An arginine stands in the middle of the site we are looking at, on a helix of the DNA repair protein RecO from the Parcubacteria group. Its tip is charged, but its long stem offers a surface for hydrophobic side chains to lie against. Facing it is a minibinder of 66 residues.

Here is the target: MSNGLYQTEGIILNRLDVGEADRILTVFTKDFGLLRLFGRGTRRVSSKLNKFLNLFSYGRFSFVSGKETWHLIDAEDLERFGEDKFETLGRASNFIGRFCRGEGQEEKLWEAFLTFIKSGDELLFYARGLAALGYLDEKEIAKNSREDLARLTKDAIARSQL

And here is the starting design: SKESWTKGEKDLFGDLLKSNVYLVFQLAYHEKRKGYLKSANEYFALAKKLATPEQIKSNEEYFESQ

Structure prediction before any mutation:
């Protein structure tokens, strides 16, 4: 295991308060898939990182390997989303959490996510994400109306549970 | 926007919303911060039906503070 500093772009999909001062952050990342980062002291008002660690913050995160967890070292904003996007990002985070099953790069899913946050097209994100993961034929995306694509996407999600 | 969604989109996005207790709590907070108290309380009640007692207790404190 490298003792070096790791860095990646990512979006915070979940934030859990731990004890009086700490947090566990679930971050969907460009280079490492879905990470859990321990944020020591990040609940404190004095924390210099706190303003960068909100739910759905898109940023650059620096971290190191700890004994049993990854430890957050630094964070900075790259994008800010309006609160009008909160429901949309929430549904997307549930999708990512269901289908991105752990640490390990998911390059195509990440690229579909980047396209989604710039375009706002939620349906295409799910369809492209499923295609990247092998649950949907990519050719179906271009062939179908939005109504038909939504139905195919829902069907593919249902089949993935089997 | 929700007004432009096809029926298929409404079904798909609805399924994704309801599957995660954490998300429903966060929606309740978001609505409360915007001043939409009726909607906030409805989401909060839904989340409580799905949550453990410990989750309810900690989320009630946070919800009241918003």
């Amino acid at each position: 295991m490298s003792n070096g500093l790791y860095q990646t772009e990512g979006i915070i999909l979940n934030r859990l308060d731990v004890g009086e001062a700490d947090r566990i952050l679930t971050v969907f990342t460009k280079d490492f898939g879905l990470l859990r980062l321990f944020g020591r002291g990040t609940r404190r008002v004095s924390s210099k990182l706190n303003k960068f660690l909100n739910l759905f913050s898109y940023g650059r995160f620096s971290f190191v390997s700890g004994k049993e967890t990854w430890h957050l070292i630094d964070a900075e904003d790259l994008e800010r989303f309006g609160e009008d996007k909160f429901e949309t990002l929430g549904r997307a985070s549930n999708f990512i959490g269901r289908f991105c099953r752990g640490e390990g790069q998911e390059e195509k899913l990440w690229e579909a996510f980047l396209t989604f946050i710039k375009s706002g097209d939620e349906l295409l994100f799910y369809a492209r994400g499923l295609a990247a993961l092998g649950y949907l034929d990519e050719k179906e995306i271009a062939k179908n109306s939005r109504e038909d694509l939504a139905r195919l996407t829902k069907d593919a999600i249902a089949r993935s549970q089997l | 926007s929700k007004e432009s969604w096809t029926k298929g989109e409404k079904d798909l996005f609805g399924d994704l919303l309801k599957s995660n207790v954490y998300l429903v709590f966060q929606l309740a907070y978001h609505e409360k911060r915007k001043g939409y108290l009726k909607s906030a309380n409805e989401y909060f009640a839904l989340a409580k039906k799905l949550a453990t007692p410990e989750q309810i207790k900690s989320n009630e404190e946070y919800f009241e503070s918003q």

Every structure and every effect on binding that follows is computed, and none is measured.

That arginine is the target's Arg91, and the binder gathers Trp5, Phe13, Leu16 and Leu17 around it. To one side, the binder's opening loop and the start of its first helix meet the target's Arg146, Glu147 and Lys154. To the other, that helix runs past the target's Gly90, Glu87 and Phe86. We change the binder and compare each variant with the working design, meaning the best so far.

We begin with Tyr22→Val, which probably impairs binding. The tyrosine only grazes the target's Asn14, Arg15 and Leu55, yet with valine the binder has no reliable placement. Such faint contacts don't explain the loss, though valine's poor fit to helices may contribute. We keep the tyrosine.

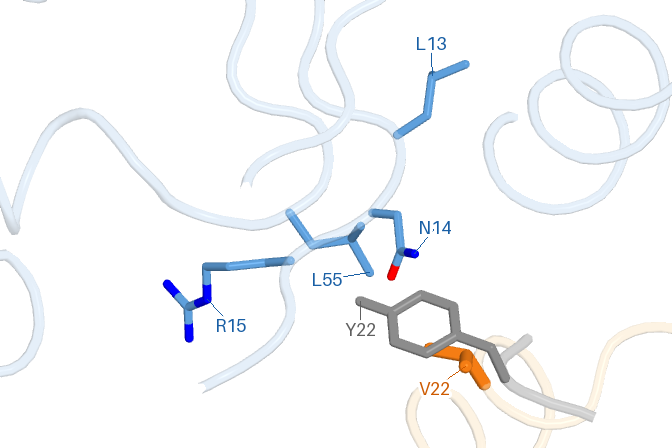
Tyr22→Val laid onto the earlier pose near the target's Asn14, Arg15 and Leu55, with the old side chain gray, the new one orange and target residues blue. Only one of the repeated predictions is pictured each time, with dashes for its possible hydrogen bonds; the text goes by what most predictions agree on, which may be fewer bonds.

The Leu17→Arg change seems to hurt predicted binding. Leucine rests against the target's Arg91, and with arginine in its place no convincing complex emerges. We have swapped a hydrophobic partner for a second positive charge, which Arg91 plausibly repels. Leucine stays.

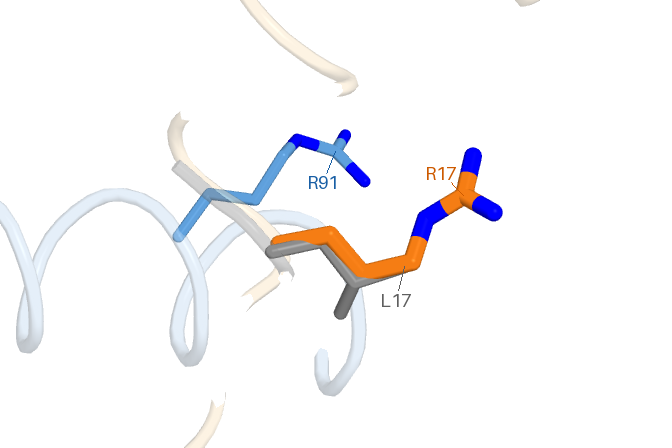
Leu17→Arg beside the target's Arg91.

For the Leu27→Ser variant, the predicted affinity declines. Leucine lies across the target's Phe86 and Glu87, while the serine variant finds no settled position. A small polar side chain presumably leaves that phenyl ring uncovered, and we set the change aside.

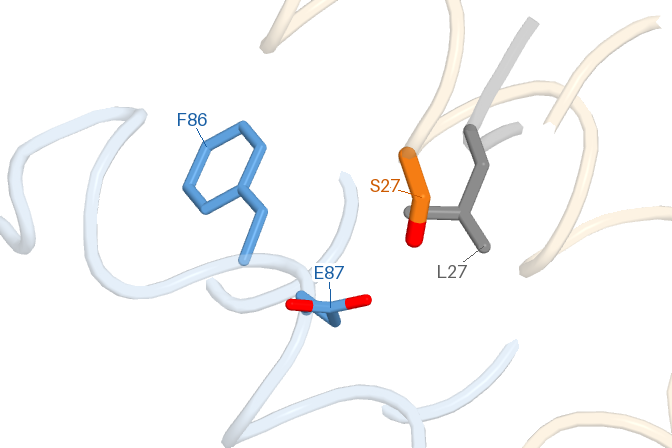
Leu27→Ser with the target's Phe86 and Glu87.

With Lys2→Phe, the modelled result is impaired binding to the target. From the opening loop, the lysine forms a salt bridge with the target's Glu87. Phenylalanine has no charge to offer, which may be why the pose becomes uncertain. The lysine remains.

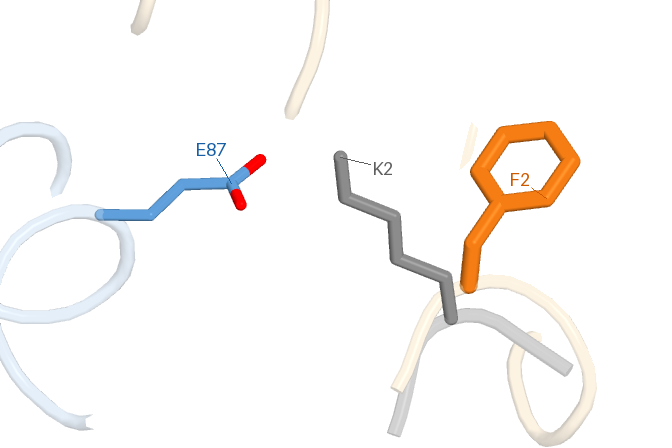
Lys2→Phe next to the target's Glu87.

Glu9→Asp probably weakens binding in the model. The glutamate leans on the target's Leu123 and pairs its charge with Arg146, and the aspartate variant cannot be placed with confidence. The charge is the same but the side chain is a carbon shorter, so reach appears to matter. We keep glutamate.

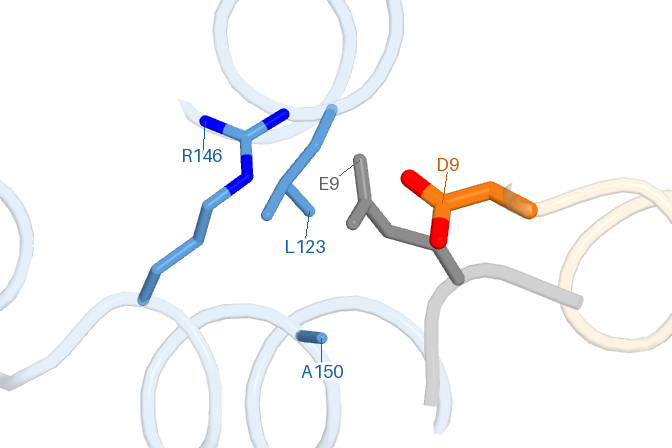
Glu9→Asp among the target's Leu123, Arg146 and Ala150.

The Leu17→Ile change also seems to hurt computed binding. Isoleucine is just as hydrophobic as the leucine that touches the target's Arg91, yet it gives no dependable pose. Its branch sits closer to the backbone, which suggests that this position is sensitive to shape as well as charge. Leucine stays again.

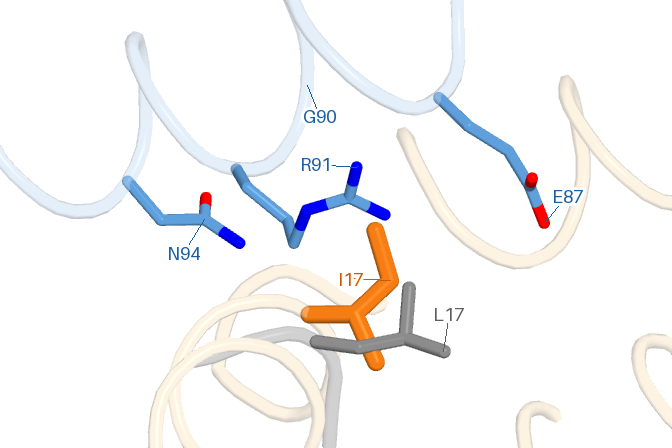
Leu17→Ile facing the target's Glu87, Gly90, Arg91 and Asn94.

For the Tyr22→Leu variant, the expected affinity falls. The tyrosine's light touch on the target's Asn14, Arg15 and Leu55 gives way to an uncertain complex. Leucine is comfortable in helices, so helix preference cannot be the whole story at this position. Perhaps a flat ring matters, but the contacts can't tell us. We are still on the starting design.

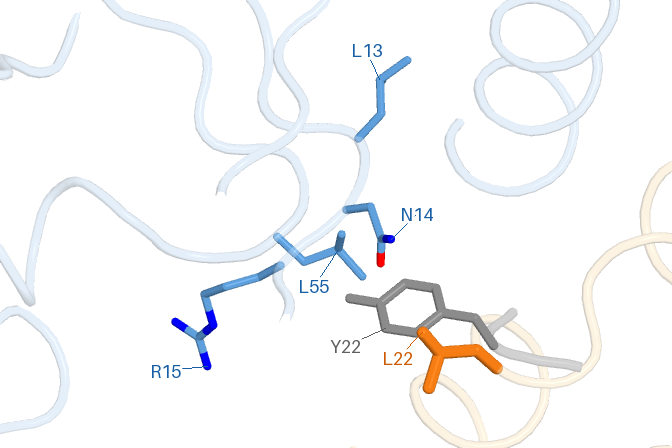
Tyr22→Leu near the target's Asn14, Arg15 and Leu55.

For Gln26→Met, the prediction is greatly improved binding to the target. The glutamine sits against the target's Phe86, whereas the methionine settles on Leu55. Both neighbours are hydrophobic, so a flexible, nonpolar side chain likely suits this patch better than an amide that needs hydrogen-bond partners. This becomes the working design.

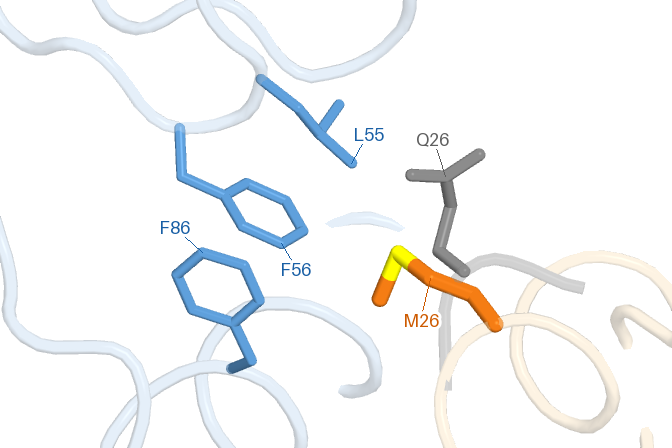
Gln26→Met with the target's Leu55, Phe56 and Phe86.

Ser19→Asp probably impairs binding severely, by the calculation. In the working design the serine only brushes the target's Asn94, and with aspartate there is no trustworthy pose. That slim contact doesn't account for so large an effect, although a charge may be costly to bury here. Serine is retained.

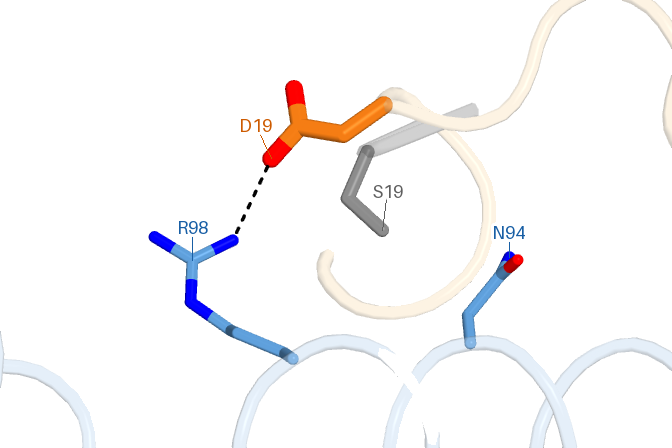
Ser19→Asp beside the target's Asn94 and Arg98.

The Phe13→Ile change seems to hurt predicted binding badly. The phenyl ring nestles among the target's Arg91, Glu122, Leu123 and Tyr126, and isoleucine leaves the binder without a clear placement. A flat ring can lie along an arginine and against a tyrosine in a way that a branched side chain presumably cannot. We drop the change.

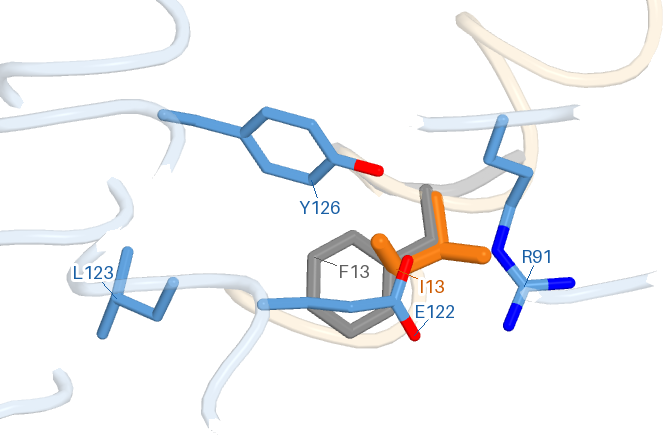
Phe13→Ile among the target's Arg91, Glu122, Leu123 and Tyr126.

For the Leu23→Gln variant, the computed affinity declines steeply. Leucine covers the target's Gly90, and the glutamine variant yields no credible complex. Glycine has no side chain, so it leaves a shallow hollow on the helix, probably better filled by something nonpolar than by an amide. Leucine remains.

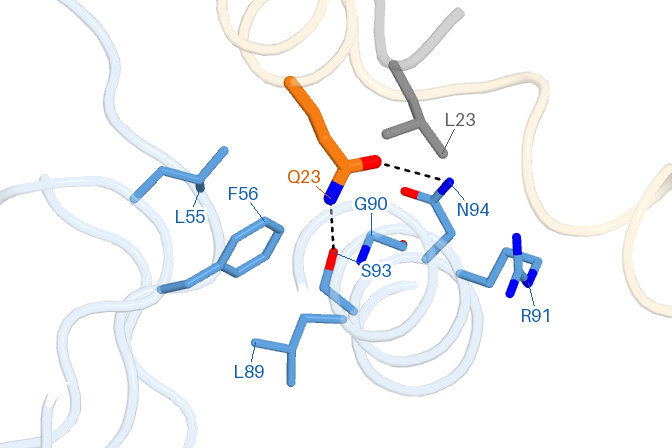
Leu23→Gln opposite the target's Gly90, with Leu55, Phe56, Ser93 and Asn94 nearby.

With Phe13→Tyr, the model gives impaired binding to the target. The ring still meets the target's Arg91, Glu122 and Tyr126, but it trades packing against Leu123 for a hydrogen bond to that residue's backbone. So an added hydrogen bond need not pay for itself. The pocket may simply be tight for the longer ring, and we keep phenylalanine.

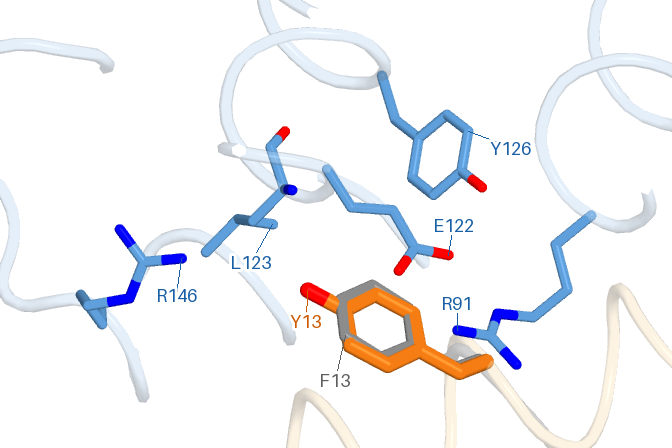
Phe13→Tyr with the target's Arg91, Glu122, Leu123 and Tyr126.

Phe13→His and Tyr22→His, made together, probably improve the modelled binding. His13 holds on to the target's Arg91, Glu122 and Tyr126 while letting go of Leu123. His22 just grazes the target's Asn14, where the tyrosine by now has no lasting contact.

Elsewhere, the binder's Leu12 reaches the target's Tyr126, its Ser19 hydrogen-bonds to Asn94, and its Tyr62 hydrogen-bonds to the backbone of Arg15, while its Leu16 leaves Phe95. A compact polar ring may suit the charged walls around position 13, but we cannot divide the credit between the histidines. Both enter the working design.

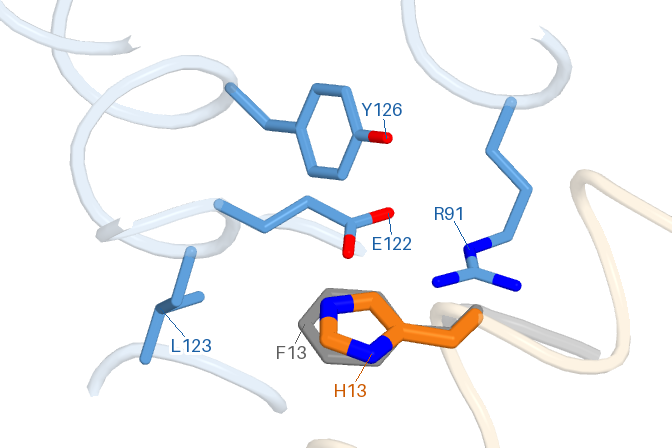
Phe13→His among the target's Arg91, Glu122, Leu123 and Tyr126.

The Asn20→Tyr change seems to help predicted binding a great deal. Asparagine touches the target's Asn94, and tyrosine extends that contact over Gly90, plausibly because a broad ring fits the space a glycine leaves open.

The whole binder also shifts. Its Leu17 picks up the target's Glu87, its Leu27 meets the target's Asn14, and its Glu31 meets the target's Leu16. In exchange, the binder's Leu12 leaves Tyr126, and both Ser19 and the backbone of the binder's Leu16 give up hydrogen bonds to Asn94. The gain may owe as much to this new seating as to the ring itself. We carry Tyr20 forward.

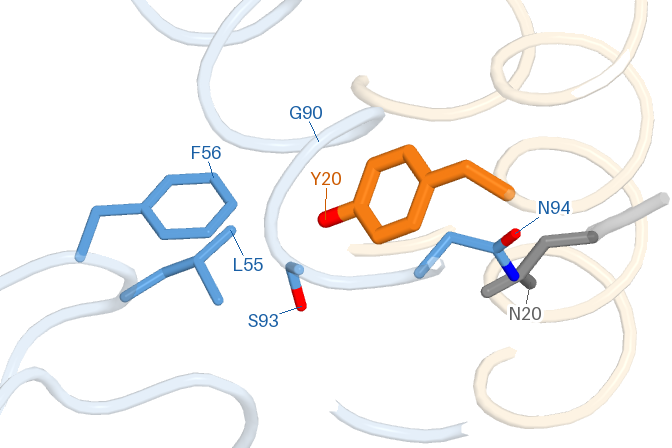
Asn20→Tyr with the target's Gly90, Ser93 and Asn94, and Leu55 and Phe56 alongside.

For the variant combining Tyr20→Lys and Leu50→Asp, the predicted affinity drops sharply. Tyr20 covers the target's Gly90 and Asn94, and Leu50, on the binder's second helix, rests against Glu87. With both replaced, no firm pose remains. Losing the ring could be responsible, as could setting an acid beside a glutamate, and we adopt neither change.

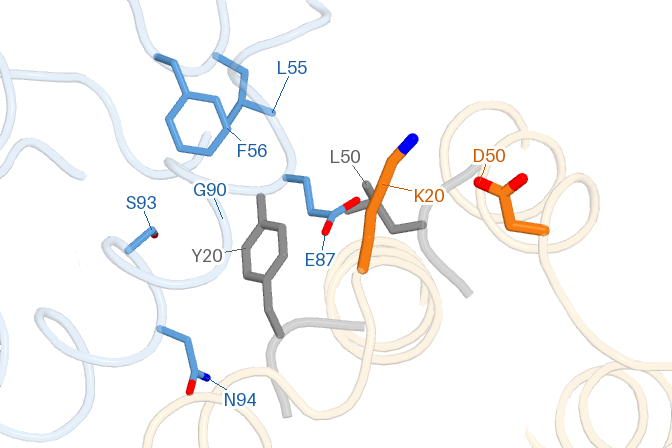
Tyr20→Lys and Leu50→Asp laid onto the earlier pose, near the target's Glu87, Gly90 and Asn94.

For Leu17→Tyr with Lys49→Glu, the computed outcome is heavily impaired binding to the target. Leu17 now touches the target's Glu87 and Arg91, and Lys49 forms a salt bridge with Glu83, but the variant has no reliable placement. Tyrosine may crowd the leucine's spot, and the reversed charge would be expected to repel Glu83. We can't separate the effects, and both changes are discarded.

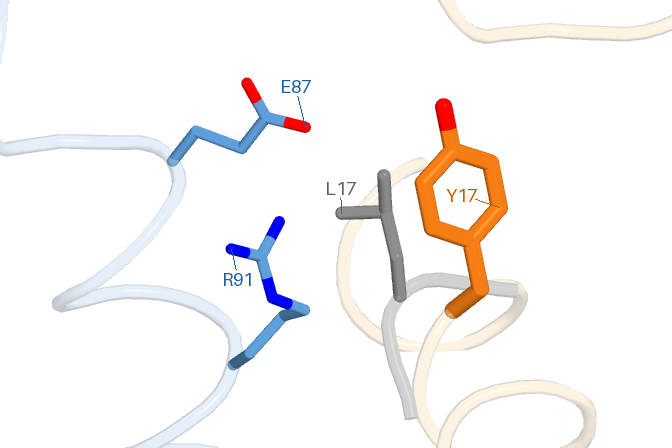
Leu17→Tyr beside the target's Glu87 and Arg91.

His13→Pro probably does serious harm to modelled binding. The histidine lies against the target's Arg91, Glu122 and Tyr126, and with proline the pose is unresolved. Proline has no aromatic face and lacks the backbone hydrogen that a helix needs, so it likely disturbs both the contact and the helix carrying it. Histidine stays.

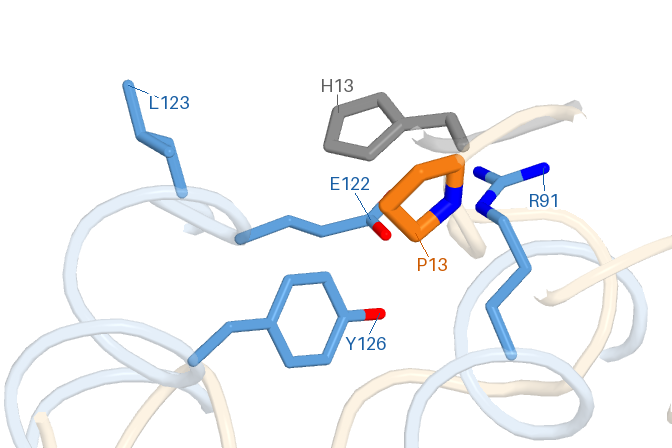
His13→Pro laid onto the earlier pose, among the target's Arg91, Glu122, Leu123 and Tyr126.

The pairing of Glu9→Asp with Glu42→Asp seems to hurt predicted binding greatly. Glu9 still rests on the target's Leu123 and bridges to Arg146, while Glu42 bridges to Arg15. Shortening both acids leaves no convincing complex, perhaps because they fall short of their arginines. Asp9 was unfavorable alone in the starting design, so we can't tell what Asp42 adds. The working design stands.

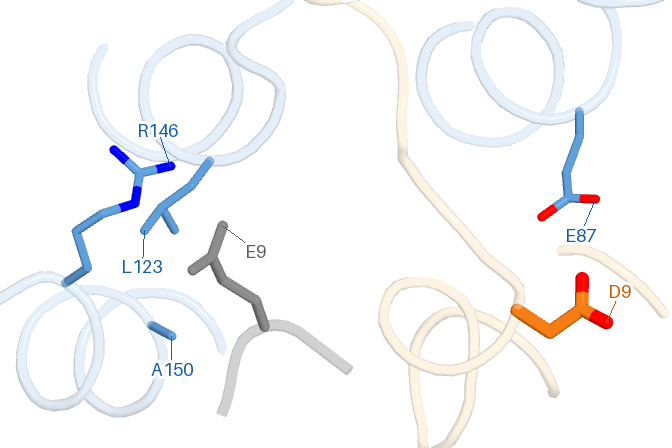
Glu9→Asp laid onto the earlier pose, near the target's Leu123, Arg146 and Ala150.

That leaves, as the best design overall, the one carrying Phe13→His, Asn20→Tyr, Tyr22→His and Gln26→Met. It is predicted to bind far better than the start, and its interface is modelled with confidence.

Here is its sequence: SKESWTKGEKDLHGDLLKSYVHLVFMLAYHEKRKGYLKSANEYFALAKKLATPEQIKSNEEYFESQ

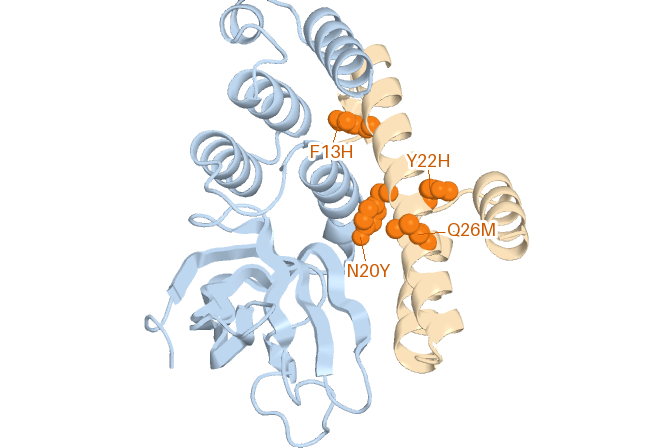
The whole final complex, with the target pale blue, the binder pale orange and the side chains that differ from the start as orange spheres.

So what does this target want? At the centre, the predictions favor surrounding its Arg91 with the binder's Trp5, Leu16, Leu17 and a compact aromatic ring at position 13. That means phenylalanine, or histidine, which we have seen only together with His22. Over the target's Gly90 and Asn94, they favor tyrosine at binder position 20. Further along the binder's helix, they prefer methionine at 26, leucines at 23 and 27, and a ring at 22, although after the shift Leu27 faces the target's Asn14 and the others show no steady contact.

Around the rim, the favored design matches charges. The binder's Lys2 pairs with the target's Glu87, Glu9 with Arg146, Asp15 with Lys154, Glu42 with Arg15 and Lys49 with Glu83. Its opening residues also hydrogen-bond to the target's Glu147, and its Tyr36 lies against the target's Asp17, Val18 and Arg43, though no variant probes those contacts.

As for what to avoid in the binder, the predictions go against isoleucine, tyrosine or proline at 13, arginine or isoleucine at 17, aspartate at 19, and valine or leucine at 22. They also go against removing the charge at 2, shortening the acid at 9, or making 23 or 27 polar. What they favor is closely fitted rings and nonpolar side chains along the target's helix, bordered by opposite charges long enough to reach their partners.